Shaping a nanobody against an isopropylmalate dehydrogenase-like domain

The starting design is a nanobody of 115 residues, modelled against a helical face of an isopropylmalate dehydrogenase-like domain-containing protein from Chloroflexota. Every structure and binding effect described here comes from computation, with nothing measured. Residues are numbered sequentially along each chain, without an antibody numbering scheme.

Target sequence: MKLNRQRPWTIVVMEGDQTGQELLEEALRVLDPGVTRVPIRFLRFDLSLENRRRTRNGVVIEAAEAMKEAGLGLKAATITPEDPSDVGSPNALLREHIDGMER

Starting nanobody: QVQLQESGGGLVQAGGSLRLSCAVSGITASESIMYWYRQAPGKQRELVAIINSNGYTDYADSAKGRFTISRDNTKNTVYLQMDNLKPEDTAVYYCNAFRRLRHYWGQGTQVTVSS

Predicted starting complex, target first:
Amino acid sequence: MKLNRQRPWTIVVMEGDQTGQELLEEALRVLDPGVTRVPIRFLRFDLSLENRRRTRNGVVIEAAEAMKEAGLGLKAATITPEDPSDVGSPNALLREHIDGMER
Amino acid sequence: QVQLQESGGGLVQAGGSLRLSCAVSGITASESIMYWYRQAPGKQRELVAIINSNGYTDYADSAKGRFTISRDNTKNTVYLQMDNLKPEDTAVYYCNAFRRLRHYWGQGTQVTVSS
Repeated sequence: MKLNRQRPWTIVVMEGDQTGQELLEEALRVLDPGVTRVPIRFLRFDLSLENRRRTRNGVVIEAAEAMKEAGLGLKAATITPEDPSDVGSPNALLREHIDGMER
Repeated sequence: QVQLQESGGGLVQAGGSLRLSCAVSGITASESIMYWYRQAPGKQRELVAIINSNGYTDYADSAKGRFTISRDNTKNTVYLQMDNLKPEDTAVYYCNAFRRLRHYWGQGTQVTVSS
């Protein structure tokens, strides 16, 4: 067996809400290292509405930082609350923190 | 290595103010996501405030309008100014940094607000 210096692939997993999370879990089953025989490390961030509220979007910013390092990610669909004073959509915040850090 | 040291806690009367400090070493606070959490006896730890490297800040509903998170980059220190304190603010307050995909915790500082 050839040992190469390949590090495991890190995939950022941005967990979401309801049916979006269910679909993500099915995708993760296909990517499981026991199935693919590839050393994949999942780095999970809970972007569910409840946790976005609990962390005041802190978890979204953490996921954005992880994405900048890993370069690969999977995101489930998330609920956007109607109240503009609530946590909003994580998608815009993710895009802003990933792109805005470039400068 | 990485150390976070909280200070500034103590006993204060309701309506009073305190400023908590978190001295950070081993990492740069201005390049980290910095948090204040608190934990009252028998309760789960809860977020109080967040400040990230871009200066974005936010607060738990219980803290909005009364607490202010800030950062002094020359001292590598994060602060929590707590005004109009209430007995329900009584808790151990923890500083936390998220840097290079790891969370670092301080030991906590006790804040006690008497009526």

The nanobody's three binding loops, CDR1 to CDR3, gather around the target helix carrying Ile61 and Glu62. Its Tyr35 and His103 hydrogen-bond to that glutamate, while its Ile33, Tyr56, Phe98 and Leu101 pack on and around the helix. In CDR2, Asn52 hydrogen-bonds to the target's His97. To one side, the nanobody's Asp58 and Asp61 form salt bridges with the target's Arg56. Each mutant is compared with the parent, meaning the best design so far.

What does serine in place of the nanobody's Arg100 do? The swap is predicted to be neutral, and the parent stays. This CDR3 arginine only grazes the target's Glu69, as does the serine. Opposite charges can attract, but this pair seems too loosely engaged to matter.

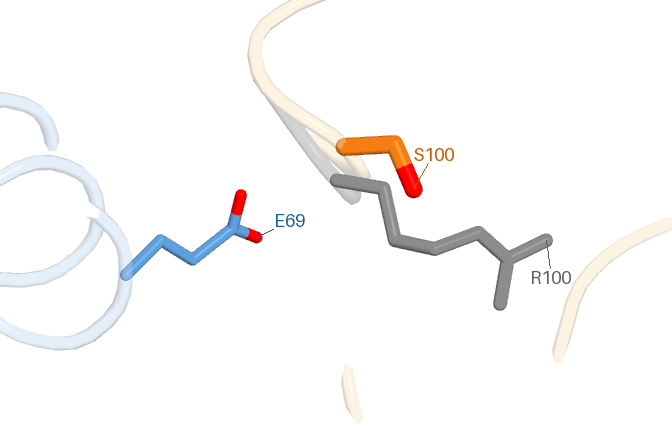
Serine in place of Arg100 near the target's Glu69, with the old side chain gray, the new one orange and the target's residues blue. Each close-up shows one of several predicted models, with close polar atoms joined by dashes; the text goes by what most predictions agree on, which may be fewer bonds.

How does arginine in place of Gly55, in CDR2, fare? It is expected to help, and the mutant becomes the parent. Neither residue makes a steady contact with the target, and the nanobody's Asp61 loses its salt bridge to the target's Arg56. The contacts do not explain the gain.

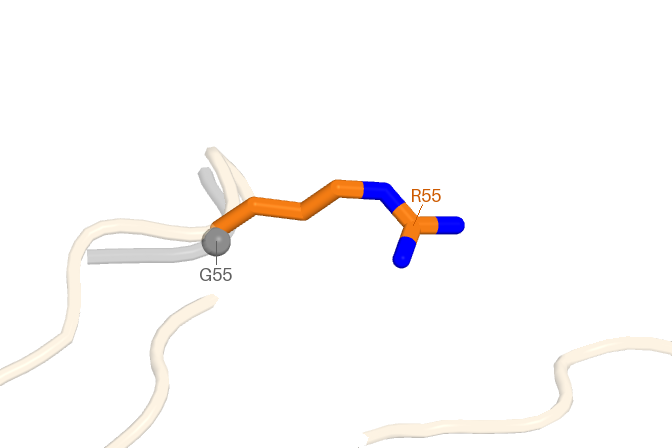
Arginine in place of Gly55, with no target residue close enough to be drawn.

What about glutamate in place of Tyr35, with leucine in place of Asn54? This mutant is far less likely to bind, by the model, and is dropped. It has no reliable docked position. In the parent, Tyr35 of CDR1 rests on the target's Gly58 and hydrogen-bonds to its Glu62, while Asn54 of CDR2 has no steady partner. Putting an acid beside Glu62 plausibly causes repulsion, though the leucine may share the blame.

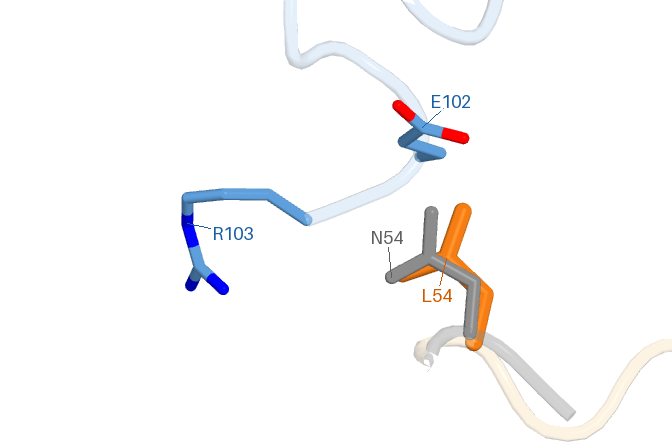
Leucine in place of Asn54, laid onto the parent's pose, near the target's Glu102 and Arg103.

What follows from methionine in place of Ile50 and leucine in place of Phe98? Together they are predicted to weaken binding greatly, so the parent stands. Ile50 of CDR2 only brushes the target's Gly58 and Ile61, whereas Phe98 of CDR3 packs on its Glu62. The mutant cannot be placed with confidence. Losing the broad aromatic face may matter, but the two swaps cannot be separated.

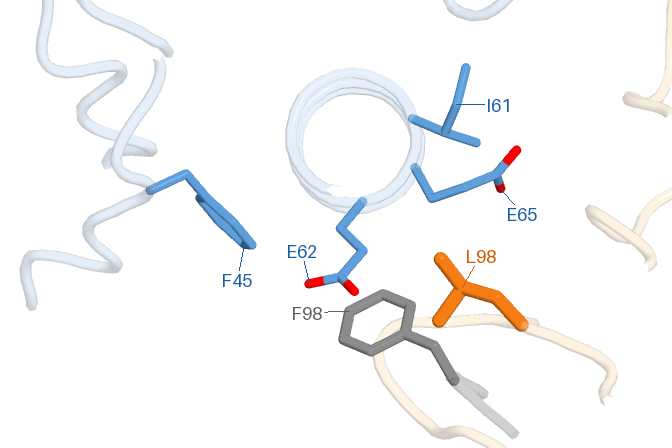
Leucine in place of Phe98, with the target's Phe45, Ile61, Glu62 and Glu65.

How does CDR2 respond to arginine in place of Ser53 and isoleucine in place of Asn54? The pair is predicted to be beneficial and is carried forward. Neither old residue has a steady contact. Arg53 now forms a salt bridge with the target's Glu65 and hydrogen-bonds to the backbone of its His97 and Gly100, although it also lies against the like-charged Lys68. Ile54 packs on the target's His97, Gly100 and Met101.

Elsewhere, the nanobody's Ile33 gains packing on the target's Glu65, and Arg55 now rests on the target's Arg103 and bonds to its backbone. Arginine suits the end of a helix, where backbone carbonyls are often free to accept hydrogen bonds. The gain probably reflects this wider interface, with neither swap credited alone.

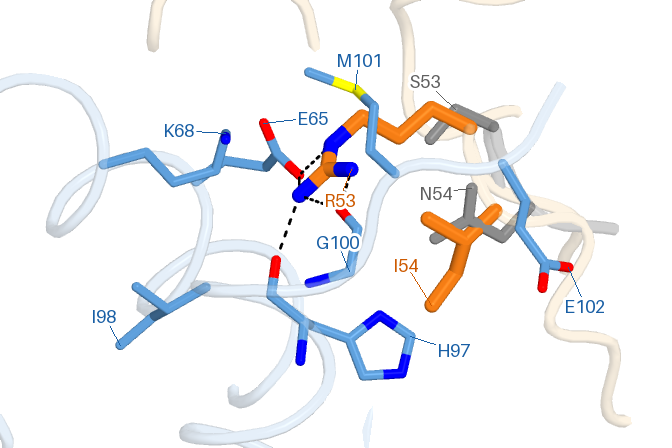
Arginine in place of Ser53 and isoleucine in place of Asn54, with target residues including Glu65, Lys68, His97, Gly100 and Met101.

What happens with leucine in place of Ile33, in CDR1? It is expected to hurt badly and is not kept. Isoleucine packs on the target's Ile61, Glu62 and Glu65, but leucine loses Glu65, and the nanobody's Arg55 stops packing on the target's Arg103. The two side chains are isomers, so shape is the likely cause: isoleucine branches nearer the backbone and seems to fit this helix better.

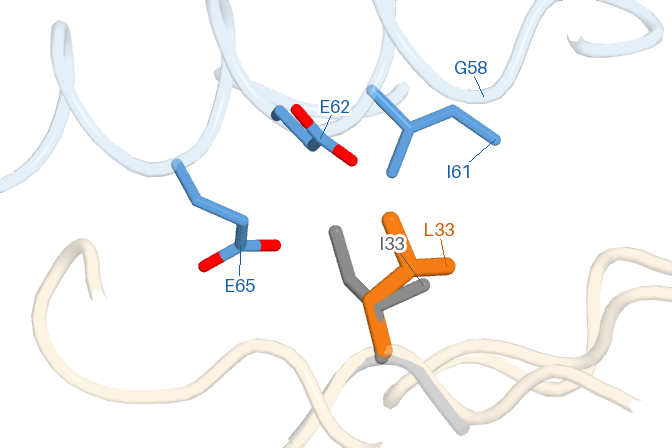
Leucine in place of Ile33, with the target's Gly58, Ile61, Glu62 and Glu65.

What comes of arginine in place of Glu31 and asparagine in place of Asp58? These swaps are predicted to strengthen binding, giving a new parent. In CDR1, Glu31 has no steady contact, whereas Arg31 forms a salt bridge with the target's Glu102. In CDR2, Asn58 still packs on the target's Arg56 but trades the aspartate's salt bridge for a hydrogen bond to that residue's backbone. The nanobody's Asp61 regains its bridge to the same arginine, while Tyr59 loses a backbone bond to it. Better charge matching may explain the gain, though neither swap is tested alone.

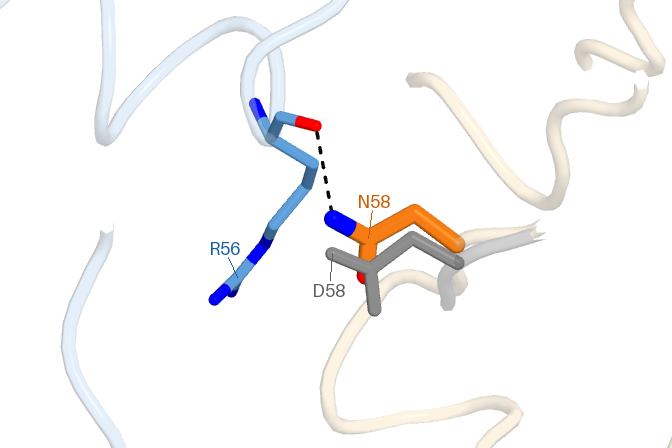
Asparagine in place of Asp58, beside the target's Arg56.

And asparagine in place of the nanobody's Tyr35? The swap is predicted to be strongly deleterious, and tyrosine stays. The parent's hydrogen bond to the target's Glu62 gives way to a complex with no dependable arrangement. Asparagine can donate hydrogen bonds too, but it probably lacks the reach and bulk of the tyrosine.

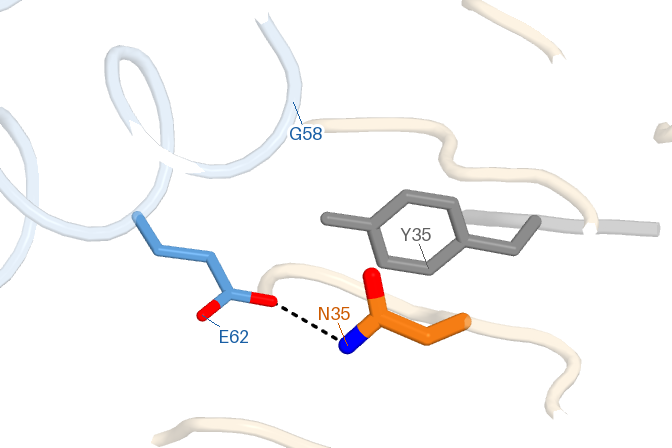
Asparagine in place of Tyr35, with the target's Gly58 and Glu62.

What is the effect of serine in place of Asn52, in CDR2? By the model, this mutant is more likely to bind, and it takes over as parent. Serine keeps the packing on the target's Ile61 and the hydrogen bond to its His97, and now packs on that histidine too. The nanobody's Tyr56 also gains a hydrogen bond to the target's Asn57. A smaller polar side chain may let the loop settle closer.

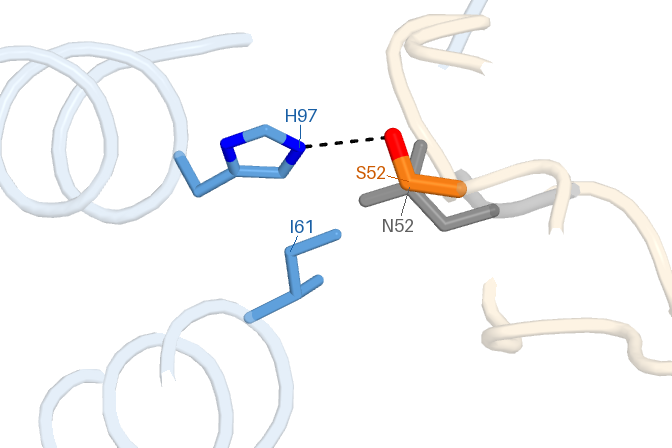
Serine in place of Asn52, with the target's Ile61 and His97.

How do glutamate in place of Arg53 and serine in place of Ile54 fare? They are expected to hurt a great deal, and both are discarded. The parent's Arg53 bridges to the target's Glu65, packs on its Lys68 and Glu102, and bonds to its backbone at His97, Gly100 and Arg103. Glu53 touches the target's Met101 but puts a negative charge near Glu65. Ser54 hydrogen-bonds to the target's His97, without isoleucine's packing on Glu96, His97 and Gly100. Repulsion and lost packing probably both contribute.

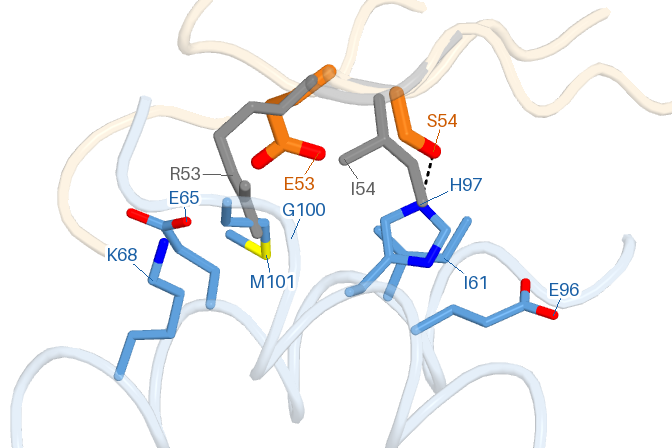
Glutamate in place of Arg53 and serine in place of Ile54, with target residues including Glu65, Lys68, Glu96, His97 and Met101.

What about arginine in place of Tyr35, with isoleucine in place of Arg53? Binding is predicted to weaken sharply, leaving the parent unchanged. Arg35 turns the hydrogen bond with the target's Glu62 into a salt bridge. Ile53, however, only packs on the target's Met101, giving up the Glu65 bridge and the backbone bonds. CDR1 also loses some contact with the target's Glu65 and Glu102. Either swap could be responsible, and the new salt bridge does not make up the loss.

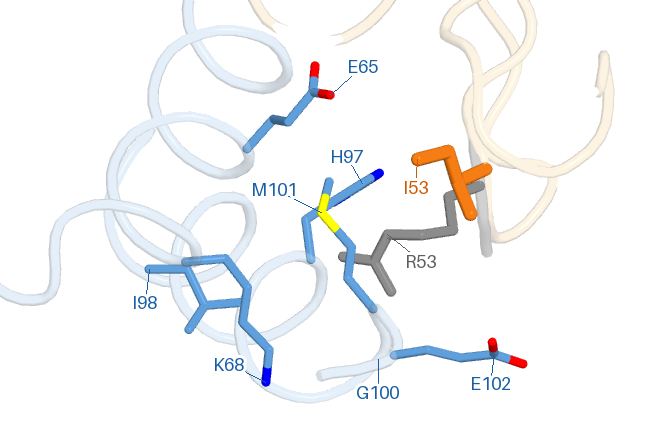
Isoleucine in place of Arg53, with target residues including Glu65, Lys68, His97, Met101 and Glu102.

What does alanine in place of Ser30, in CDR1, do? No real change in binding is expected, so serine remains. Its hydrogen bond to the target's Glu102 fades to a faint touch with alanine, while the nanobody's Arg53 gains packing on the target's Glu65. The bond appears dispensable, perhaps because water can satisfy the glutamate about as well.

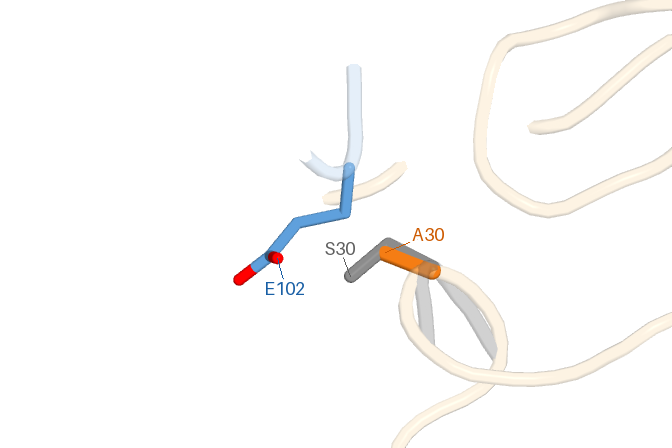
Alanine in place of Ser30, near the target's Glu102.

And histidine in place of Ile50, in CDR2? This is predicted to be neutral and is not adopted. Isoleucine packs on the target's Arg56, whereas histidine packs on its Gly58 and hydrogen-bonds to the backbone of Thr55, Arg56 and Gly58. The new bonds may only repay the cost of taking polar groups out of water.

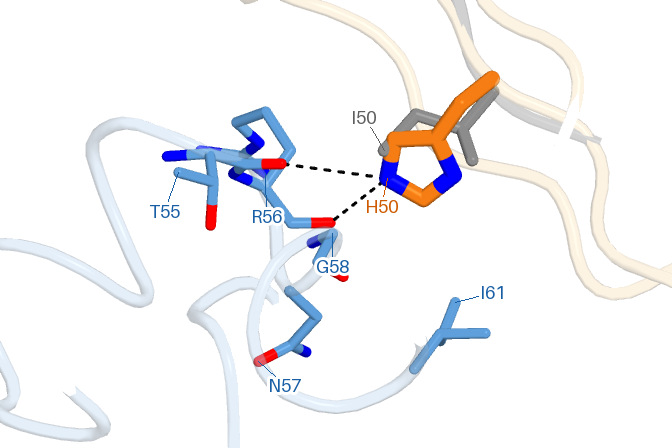
Histidine in place of Ile50, with the target's Thr55, Arg56, Asn57, Gly58 and Ile61.

What happens with valine in place of Ser52 and leucine in place of Phe98? The model makes this mutant much less likely to bind, and it is set aside. No convincing complex emerges. Valine cannot reproduce serine's hydrogen bond to the target's His97, and leucine replaces the ring lying on its Glu62. Both mutants with Leu98 fare poorly, which casts suspicion on that swap, but each carries another change.

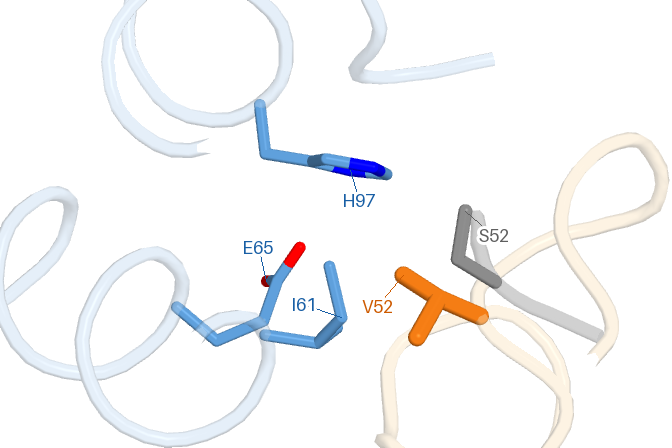
Valine in place of Ser52, with the target's Ile61, Glu65 and His97.

What comes of asparagine in place of Ser30 and glutamine in place of Ser52? The combination is predicted to be highly deleterious and is not kept. Gln52 still touches the target's Ile61 and hydrogen-bonds to its His97 and now Glu65, but no longer packs on the histidine. Asn30 and its neighbor Arg31 both lose the target's Glu102, and the nanobody's Ile33 loses Glu65. Since alanine is tolerated at position 30, the longer glutamine may be propping the loops away, though asparagine could contribute.

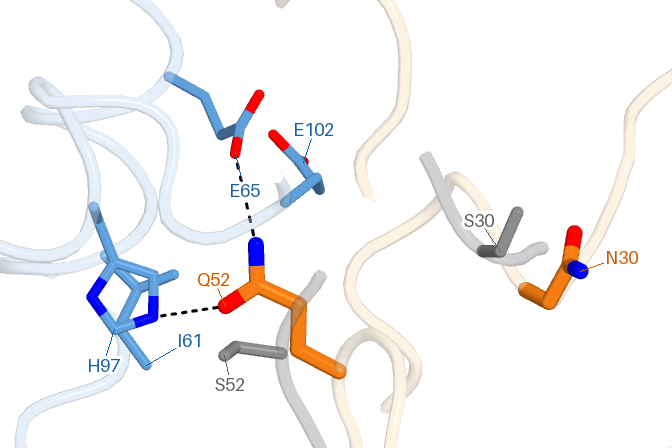
Glutamine in place of Ser52 and asparagine in place of Ser30, with the target's Ile61, Glu65, His97 and Glu102.

How does the nanobody take lysine in place of Arg53 and glycine in place of Arg55? The pair is expected to hurt severely, so both arginines stay. Lys53 keeps the salt bridge to the target's Glu65 but none of the backbone bonds, and Gly55 loses the hold on the target's Arg103. Charge alone may be insufficient at position 53, since arginine's flat tip can donate hydrogen bonds across a wider span. Yet the glycine also reverses an earlier gain, so the blame is uncertain.

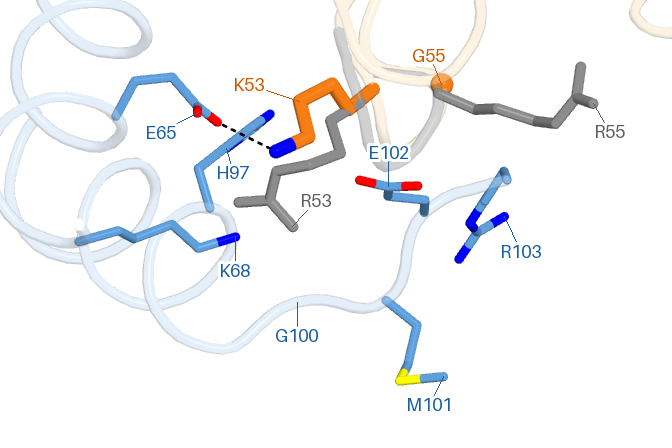
Lysine in place of Arg53 and glycine in place of Arg55, with target residues including Glu65, Lys68, His97, Gly100 and Arg103.

What about serine in place of Ile54 and asparagine in place of Arg55? These are predicted to weaken binding markedly, and the parent is retained. Ser54 hydrogen-bonds to the target's His97 and touches its Glu102, but loses the packing on Glu96, His97 and Gly100. Asn55 has no steady contact, and both positions lose their bonds with the target's Arg103. The nanobody's Ser30 and Arg31 also let go of Glu102. The shorter side chains probably leave this end of the interface poorly supported.

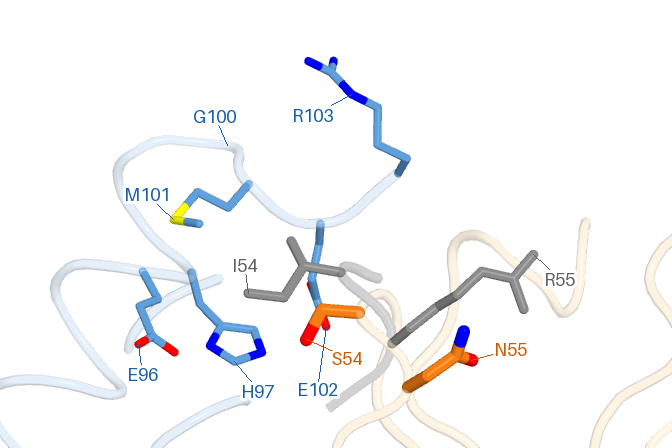
Serine in place of Ile54 and asparagine in place of Arg55, with target residues including Glu96, His97, Gly100, Glu102 and Arg103.

The best design overall carries Arg31, Ser52, Arg53, Ile54, Arg55 and Asn58. It is far more likely to bind than the start, by the model, and its interface is predicted with confidence.

Final nanobody: QVQLQESGGGLVQAGGSLRLSCAVSGITASRSIMYWYRQAPGKQRELVAIISRIRYTNYADSAKGRFTISRDNTKNTVYLQMDNLKPEDTAVYYCNAFRRLRHYWGQGTQVTVSS

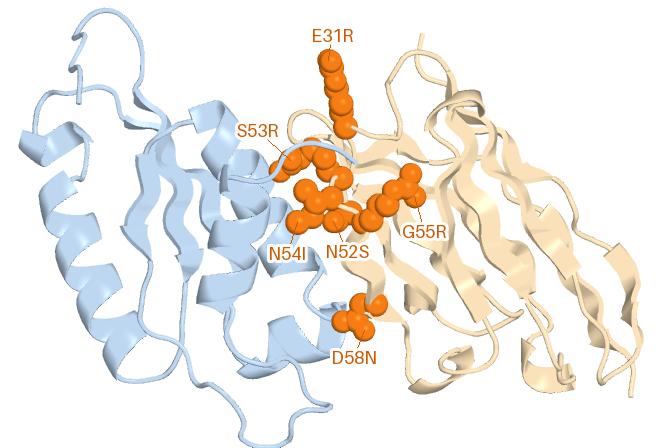
The whole final complex, with the target pale blue, the nanobody pale orange and the side chains that differ from the start as orange spheres.

The predictions favor a binder that holds the target's Ile61, Glu62 and Glu65 while reaching across to the stretch from His97 to Arg103. On the first patch, they favor the shape of isoleucine at nanobody position 33, tyrosine at 35 bonding to Glu62 and, less certainly, an aromatic ring at 98. On the second, they favor a small polar residue at 52, arginine at 53 to join Glu65 to the target's backbone, a branched hydrophobic residue at 54 and arginine at 55. Arginine at 31, facing the target's Glu102, and asparagine at 58, beside its Arg56, are favored as a pair.

Nanobody positions 30, 50 and 100 each tolerate a substitute with little predicted effect. The predictions argue against leucine at 33 and asparagine at 35 and, from combined swaps, against acids facing the target's Glu62 or Glu65, extra bulk at 52 and shorter side chains at 53 to 55. A new salt bridge or hydrogen bond appears to be worth little if the surrounding fit is lost.